User: The target is a DUF433 domain-containing protein from Cyanophyceae: MQIQDYFNFLAPDDIRIKGSRIGIESVLYEYIYRAKTPEEIAEQFETITLEDVYATILYYIFNPLGFNQR
The starting nanobody is: QVQLQESGGGLVQAGGSLRLTCALSERTVSAAAHGWFRQPPGKEREFVASLRIILDKTHYTDSVKGRFTISRDNAENTLYLQMNSLKTEDTAVYYCAAFEGGGGYSAEDVDYWGQGTQVTVSS

Here is the predicted structure of the unmutated complex.
């Protein structure tokens, strides 16, 4: 399973978690600016899993401006 | 419960300025994008501006570029639209909007709307 398999790449700047309307930016905001744990984030968003949250964070680490990736 | 609440509308003479404010909730503060739309009299709701905190990008419709500035105060969970050099064609009901996913340019993609605030620009 590739990390990209967790996401729907609707556009270069519109990357969403599969099975959800939640964009990866929402998860990253909670992690970066509100300093929430992955567990807290997963509890906050009913349509995503802890695995989805970790995948989002990992994607961000490798792609800090990540929304311009193909 | 109210997820977005606009304020700051009113009557202003052409060439004047107004600053619109939108209070964000816990539900809407982390949306992928926030923006402003407007509905001029007798017309459909149209995009004005958007802001994406994580991507550090703003986007403006052509008719407001250089005159309007979208911004956000993270400490106050507040979105702003600074409107300068106002024209009579800027008269509209202005709506705050939040997009849970990216794309933030189309009313069809908006997940949360505010109630609207009237801006009237007189000549």
């Amino acid at each position: 399973m590739q990390i990209q398999d967790y996401f729907n790449f609707l556009a270069p700047d519109d990357i969403r978690i599969k099975g959800s309307r939640i964009g990866i930016e929402s998860v990253l905001y909670e992690y970066i600016y509100r300093a929430k744990t992955p567990e807290e984030i997963a509890e906050q968003f009913e349509t995503i899993t802890l695995e989805d949250v970790y995948a989002t964070i990992l994607y961000y680490i490798f792609n800090p401006l990540g929304f311009n990736q193909r | 419960q109210v997820q977005l609440q606009e304020s700051g509308g009113g009557l202003v003479q052409a060439g004047g300025s107004l600053r619109l404010t939108c209070a964000l909730s816990e539900r809407t503060v982390s949306a992928a994008a926030h923006g402003w739309f407007r509905q001029p009299p007798g017309k459909e709701r149209e995009f004005v501006a958007s802001l994406r905190i994580i991507l550090d990008k703003t986007h403006y419709t052509d008719s407001v570029k250089g005159r309007f500035t979208i911004s956000r105060d993270n400490a106050e969970n507040t979105l702003y639209l600074q409107m300068n050099s106002l024209k009579t064609e800027d008269t509209a009901v202005y709506y705050c909007a939040a997009f849970e996913g990216g794309g933030g340019y189309s009313a069809e993609d908006v997940d949360y709307w505010g109630q609207g605030t009237q801006v009237t620009v007189s000549s």
Where do they meet?

Model: The site spans the target's helical stretch from I24 to R34, nearby F67, and strand and loop residues from P12 to G23. Numbering is sequential along each chain, not an antibody scheme. All structures and binding effects here are model predictions, untested by any assay.

User: What does the binder mutation G102E do? This CDR3 glycine hydrogen-bonds through its backbone to target D14 and R16.

Model: Computed binding goes down, and the candidate has no reliable placement. Glutamate may be unwelcome so near the target's acidic D13, D14 and E25.

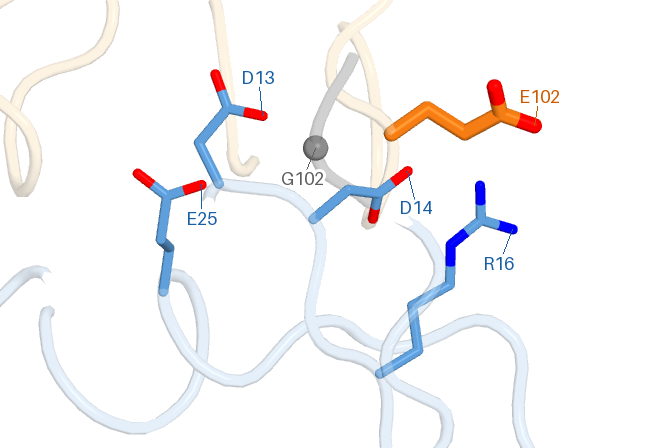
G102E near target D13, D14, R16 and E25, with the old side chain gray, the new one orange and target residues blue. Each close-up shows one of several predicted models, with close polar atoms joined by dashes; the discussion ignores those that don't recur across predictions.

User: And Y105R in CDR3, where tyrosine only grazes target D13?

Model: Predicted binding is about the same. Arginine finds no lasting partner, and binder G102 loses its bond to target R16. Neither contact seems essential here. The starting design remains the incumbent.

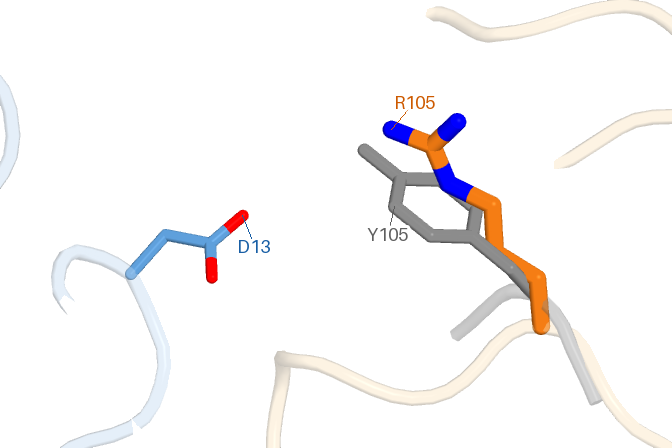
Y105R beside target D13.

User: What about E26D/R52F/D111E? All replace salt-bridging residues: CDR1's E26 pairs with target R34, CDR2's R52 with target D13 and E25, and CDR3's D111 with target R21.

Model: This candidate underperforms in silico, and its position is uncertain. Removing a positive charge from between acidic target residues is a plausible cause, but no mutation is isolated.

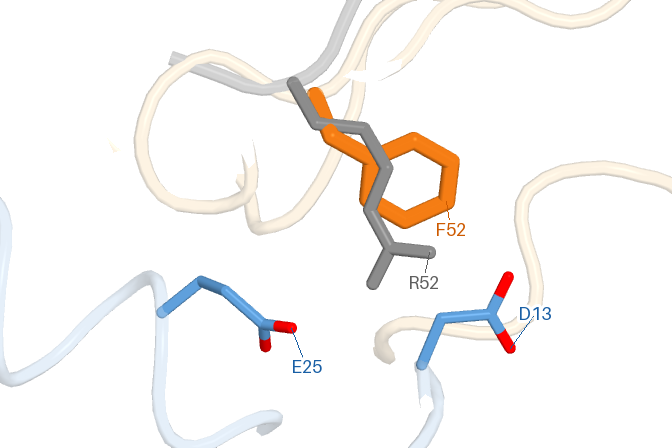
R52F with target D13 and E25.

User: Consider S30T/I53T/D111F. In CDR1, S30 hydrogen-bonds to target S26 and E30. In CDR2, I53 rests against target Y29 and Y33, while D111 has its salt bridge.

Model: It is far less likely to bind, by the model, and no dependable pose emerges. It alters a polar contact, a hydrophobic contact and a charge pair together, so the blame cannot be divided.

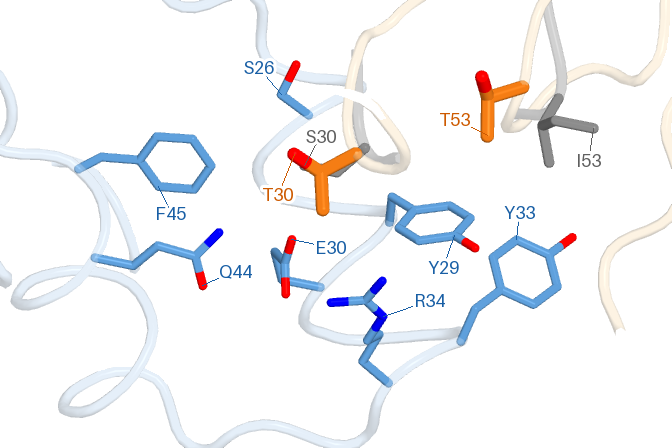
S30T and I53T with target S26, Y29, E30, Y33 and R34.

User: How does K57S fare? That CDR2 lysine has no persistent target contact.

Model: Computed binding hardly moves, and the incumbent stays. Serine makes no regular contact either, and binder G102's bond to target R16 again drops out.

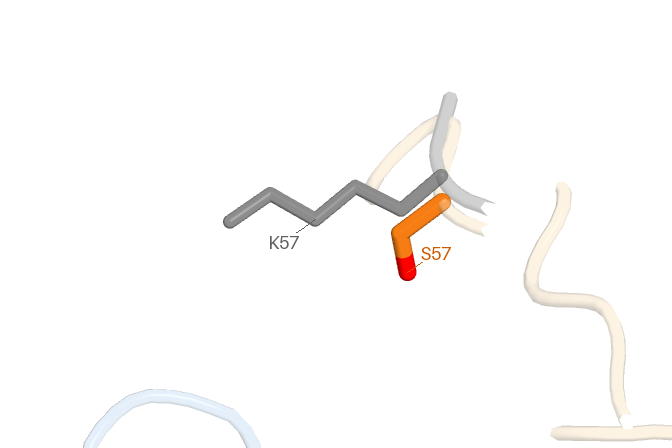
K57S, with no target residue close enough to draw.

User: What about S30T alone? Besides hydrogen-bonding, the serine lies against target Y29 and E30.

Model: The modelled interface deteriorates, leaving the pose in doubt. Threonine keeps a hydroxyl, so its extra methyl may crowd a tight spot.

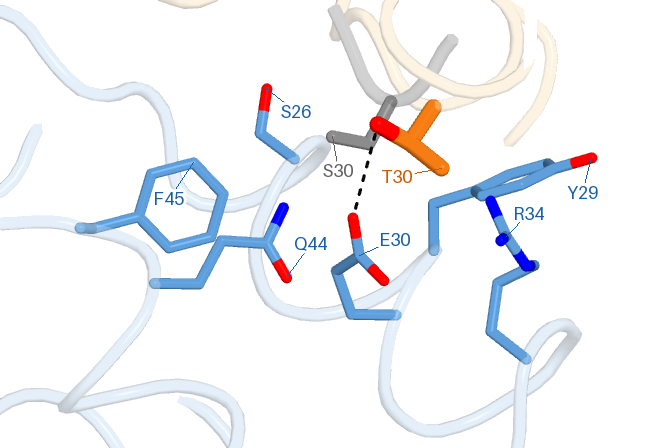
S30T near target S26, Y29 and E30.

User: And S30M, replacing that same hydrogen-bonding serine?

Model: It is expected to reduce affinity sharply, again without a trustworthy pose. Methionine is larger and lacks the hydroxyl. Both substitutions suggest that this position suits a small polar residue.

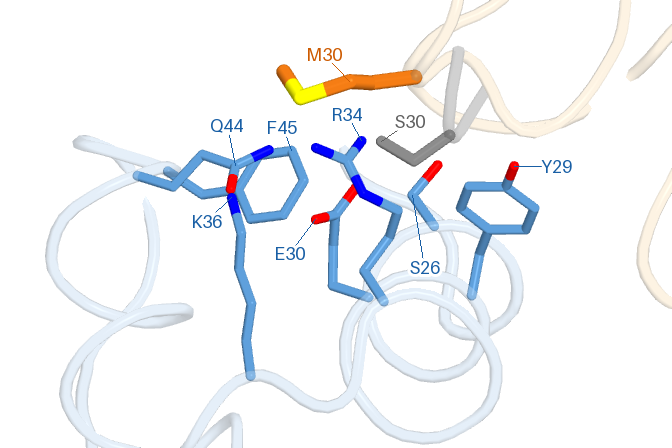
S30M near target S26, Y29, E30 and R34.

User: What happens with L55Y in CDR2? The leucine touches target D13, E25 and F67.

Model: The candidate outperforms the incumbent in silico and replaces it. Tyrosine keeps the same partners, though binder A32 loses a backbone bond to target S26. The contacts alone don't explain the gain, but a ring with a polar tip may suit this partly aromatic, partly acidic patch.

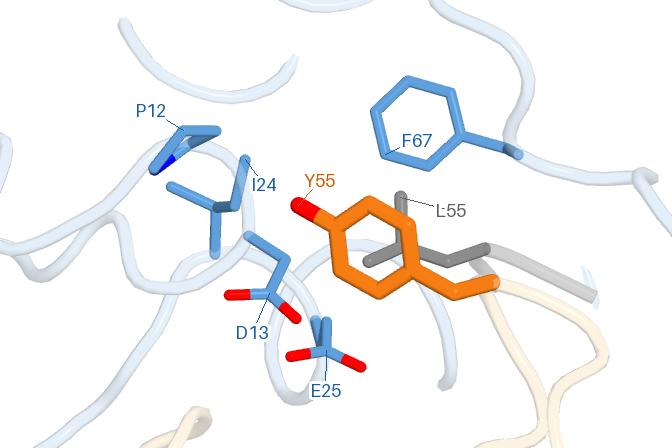
L55Y among target P12, D13, I24, E25 and F67.

User: On that background, what about R27H/A31N/G102H? In CDR1, R27 has no regular partner and A31 just brushes target S26. G102's backbone bonds to target R16.

Model: The modelled interface improves greatly, making this the incumbent. Binder H27 stays uninvolved, N31 lies against target Y29, and H102 leans on and hydrogen-bonds to target R16.

The pose also shifts. Binder Y55 gains a hydrogen bond to the backbone of target I15, A32 reaches target Y29, and S30 bonds to target S26 through its side chain instead of its backbone. Binder E26 and V29 let go of target R34. The new seating may matter as much as the new side chains, and no single mutation can take the credit.

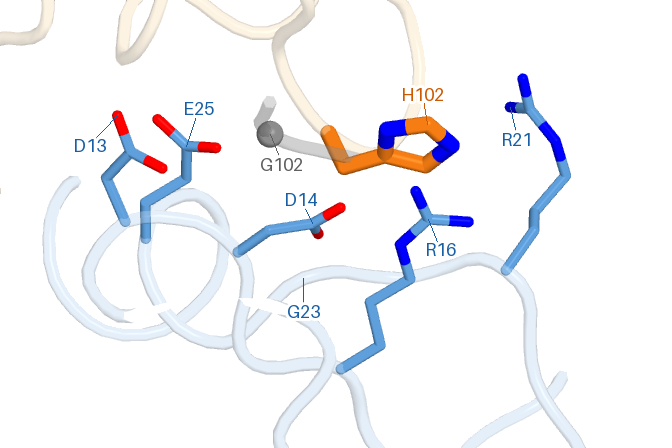
G102H with target D13, D14, R16, R21, G23 and E25.

User: How about N31Q/Y55F/D111S? N31 contacts target Y29, Y55 bonds to target I15 amid D13, E25 and F67, and D111 pairs with target R21.

Model: Computed binding falls steeply, with no credible pose. The candidate lengthens an amide and removes a hydroxyl and a charge, any of which could contribute.

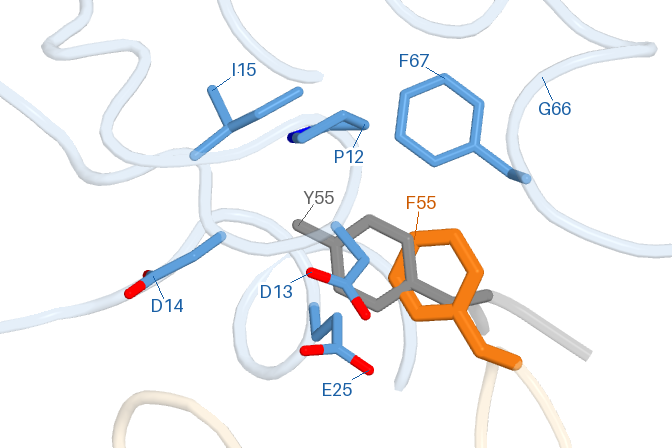
Y55F near target D13, I15, E25 and F67.

User: What does N31F do to the spot where asparagine meets target Y29?

Model: By the model, the candidate is much less likely to bind. Phenylalanine holds no stable contact, despite the aromatic neighbour. Binder S30 loses its bond to target S26, and Y105 leaves target D13. The ring is probably too bulky to sit where asparagine does.

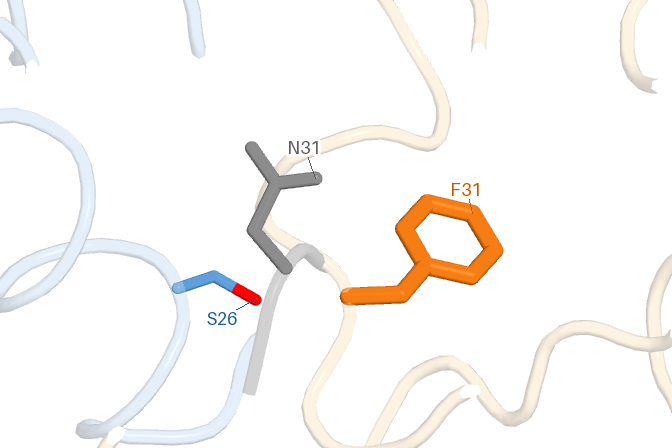
N31F near target S26, with the old binder laid onto the new pose.

User: And Y55F by itself, replacing the tyrosine that bonds to target I15?

Model: A large drop in affinity is expected. The ring still meets target E25 and F67, but the I15 bond and D13 contact disappear. Binder Y105 also leaves target D13, while K57 picks up target R70. Only the hydroxyl is removed, so it appears to be an important anchor.

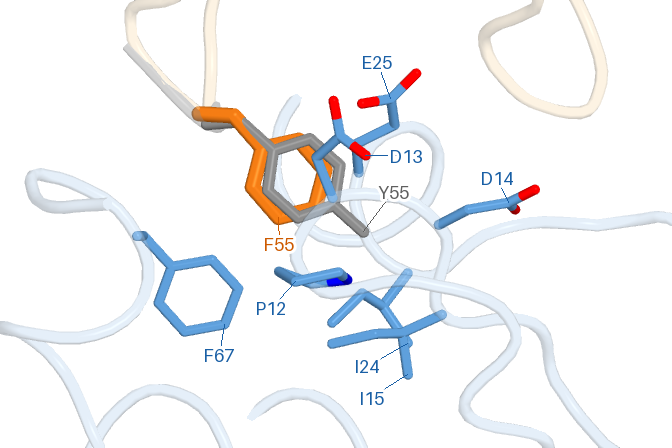
Y55F among target D13, I15, I24, E25 and F67.

User: What about I54V/Y55I/G101Q? CDR2's I54 nestles among target E25, L28, Y29, Y33 and F67, beside the anchoring Y55. CDR3's G101 makes backbone bonds to target G23 and S26.

Model: It underperforms badly in silico. Binder V54 keeps isoleucine's partners, and Q101 keeps the backbone bonds while adding target R21 and I22. But I55 touches only target F67, and binder S30 and framework R72 lose hydrogen bonds to target S26 and Y29, respectively. Losing tyrosine could account for much of this, though the effects are not separated.

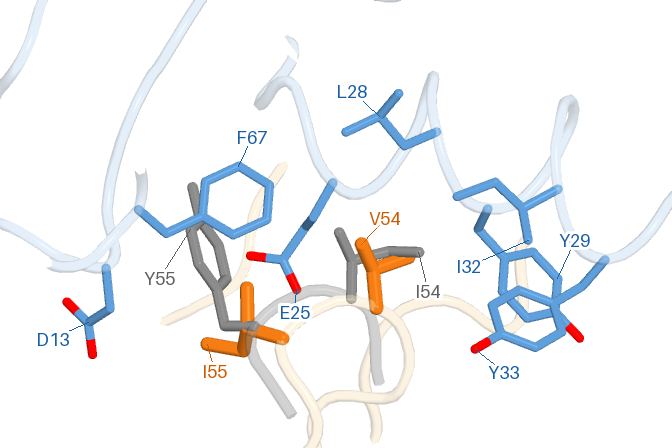
I54V and Y55I with target D13, E25, L28, Y29, Y33 and F67.

User: And Y55L, returning that I15-bonded tyrosine to leucine?

Model: The modelled interface deteriorates severely. Leucine contacts target E25 and F67 but misses D13 and I15. The pose moves, separating binder I54 from target F67 and A32 from target Y29. Like phenylalanine, leucine seems unable to serve the polar side of this patch.

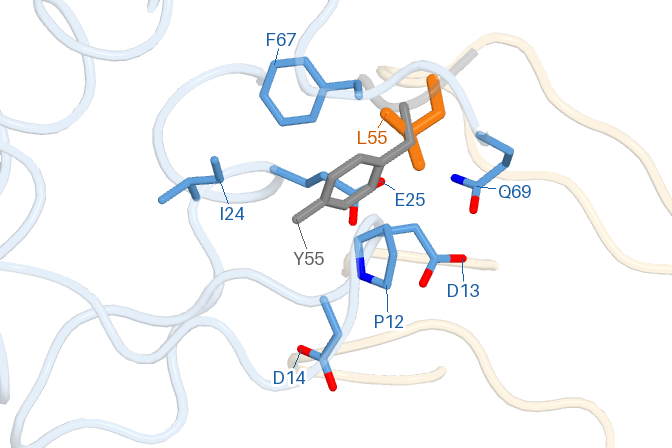
Y55L near target D13, I24, E25 and F67.

User: What about G101S, at the glycine whose backbone bonds to target G23 and S26?

Model: Computed binding goes down substantially. Serine touches target R16, but both backbone bonds vanish. Binder Y55 loses target I15 and G103 loses target E25, while V29 reaches target Q44 and F45. Serine may change the loop's shape. Size alone is an unlikely cause, since glutamine keeps those backbone bonds in the combined candidate.

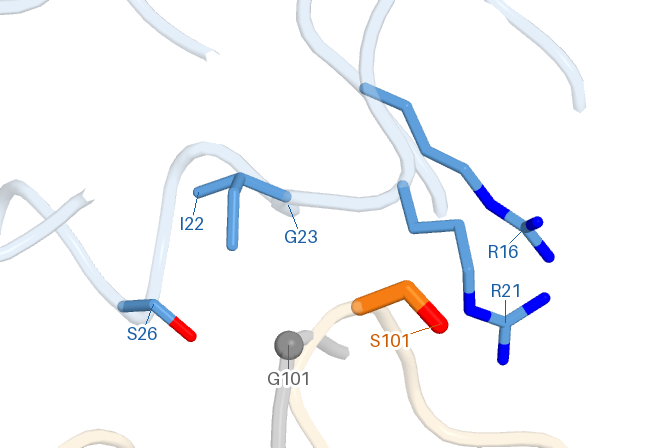
G101S with target R16, R21, I22, G23 and S26.

User: And I54K, at the isoleucine surrounded by target E25, L28, Y29, Y33 and F67?

Model: The model makes this candidate far less likely to bind and cannot place it reliably. Burying a charge in a mostly hydrophobic pocket probably costs more than pairing with target E25 could repay.

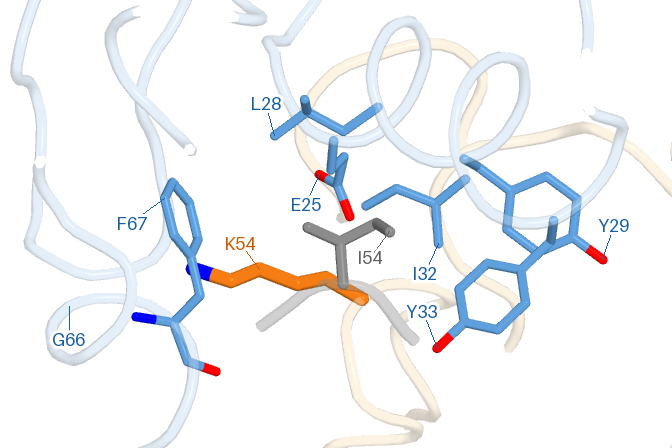
I54K near target E25, L28, Y29, I32, Y33 and F67, with the variant laid onto the earlier design's pose.

User: Which design comes out best overall?

Model: The incumbent carrying R27H/A31N/L55Y/G102H, which has a confidently modelled interface and far outperforms the start in silico: QVQLQESGGGLVQAGGSLRLTCALSEHTVSNAAHGWFRQPPGKEREFVASLRIIYDKTHYTDSVKGRFTISRDNAENTLYLQMNSLKTEDTAVYYCAAFEGHGGYSAEDVDYWGQGTQVTVSS

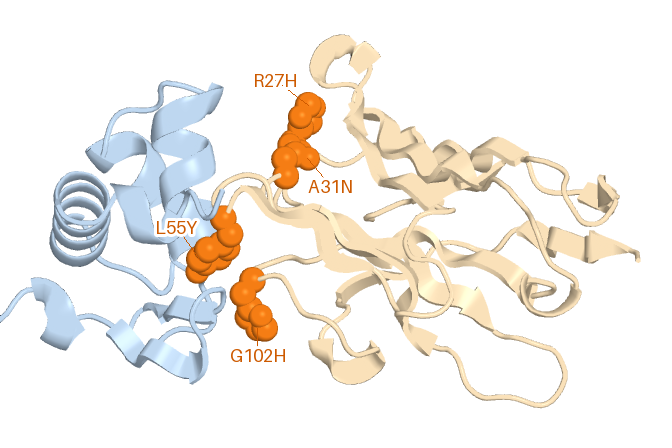
The whole final complex, with the target pale blue, the binder pale orange and side chains that differ from the start as orange spheres.

User: What does this target want from a binder?

Model: The predictions favor a hydrophobic centre with precisely placed polar contacts around it. Binder I53 and I54 cover target Y29 and Y33, with I54 also reaching L28 and F67. Binder position 55 wants tyrosine, its ring against target F67 and its hydroxyl apparently holding the I15 backbone.

In the binder's CDR1, the model prefers serine at 30 and a compact residue such as asparagine at 31. In CDR3, it favors keeping G101, whose backbone meets target G23 and S26. Histidine at 102 fits against target R16, though its own contribution is not isolated. The best design also pairs binder R52 with target D13 and E25, K57 with target D13, and D111 with target R21, although K57 appears dispensable in the starting design.

On the binder, the predictions argue against larger residues at 30, phenylalanine at 31, lysine at 54, serine at 101, glutamate at 102, and giving up the hydroxyl at 55.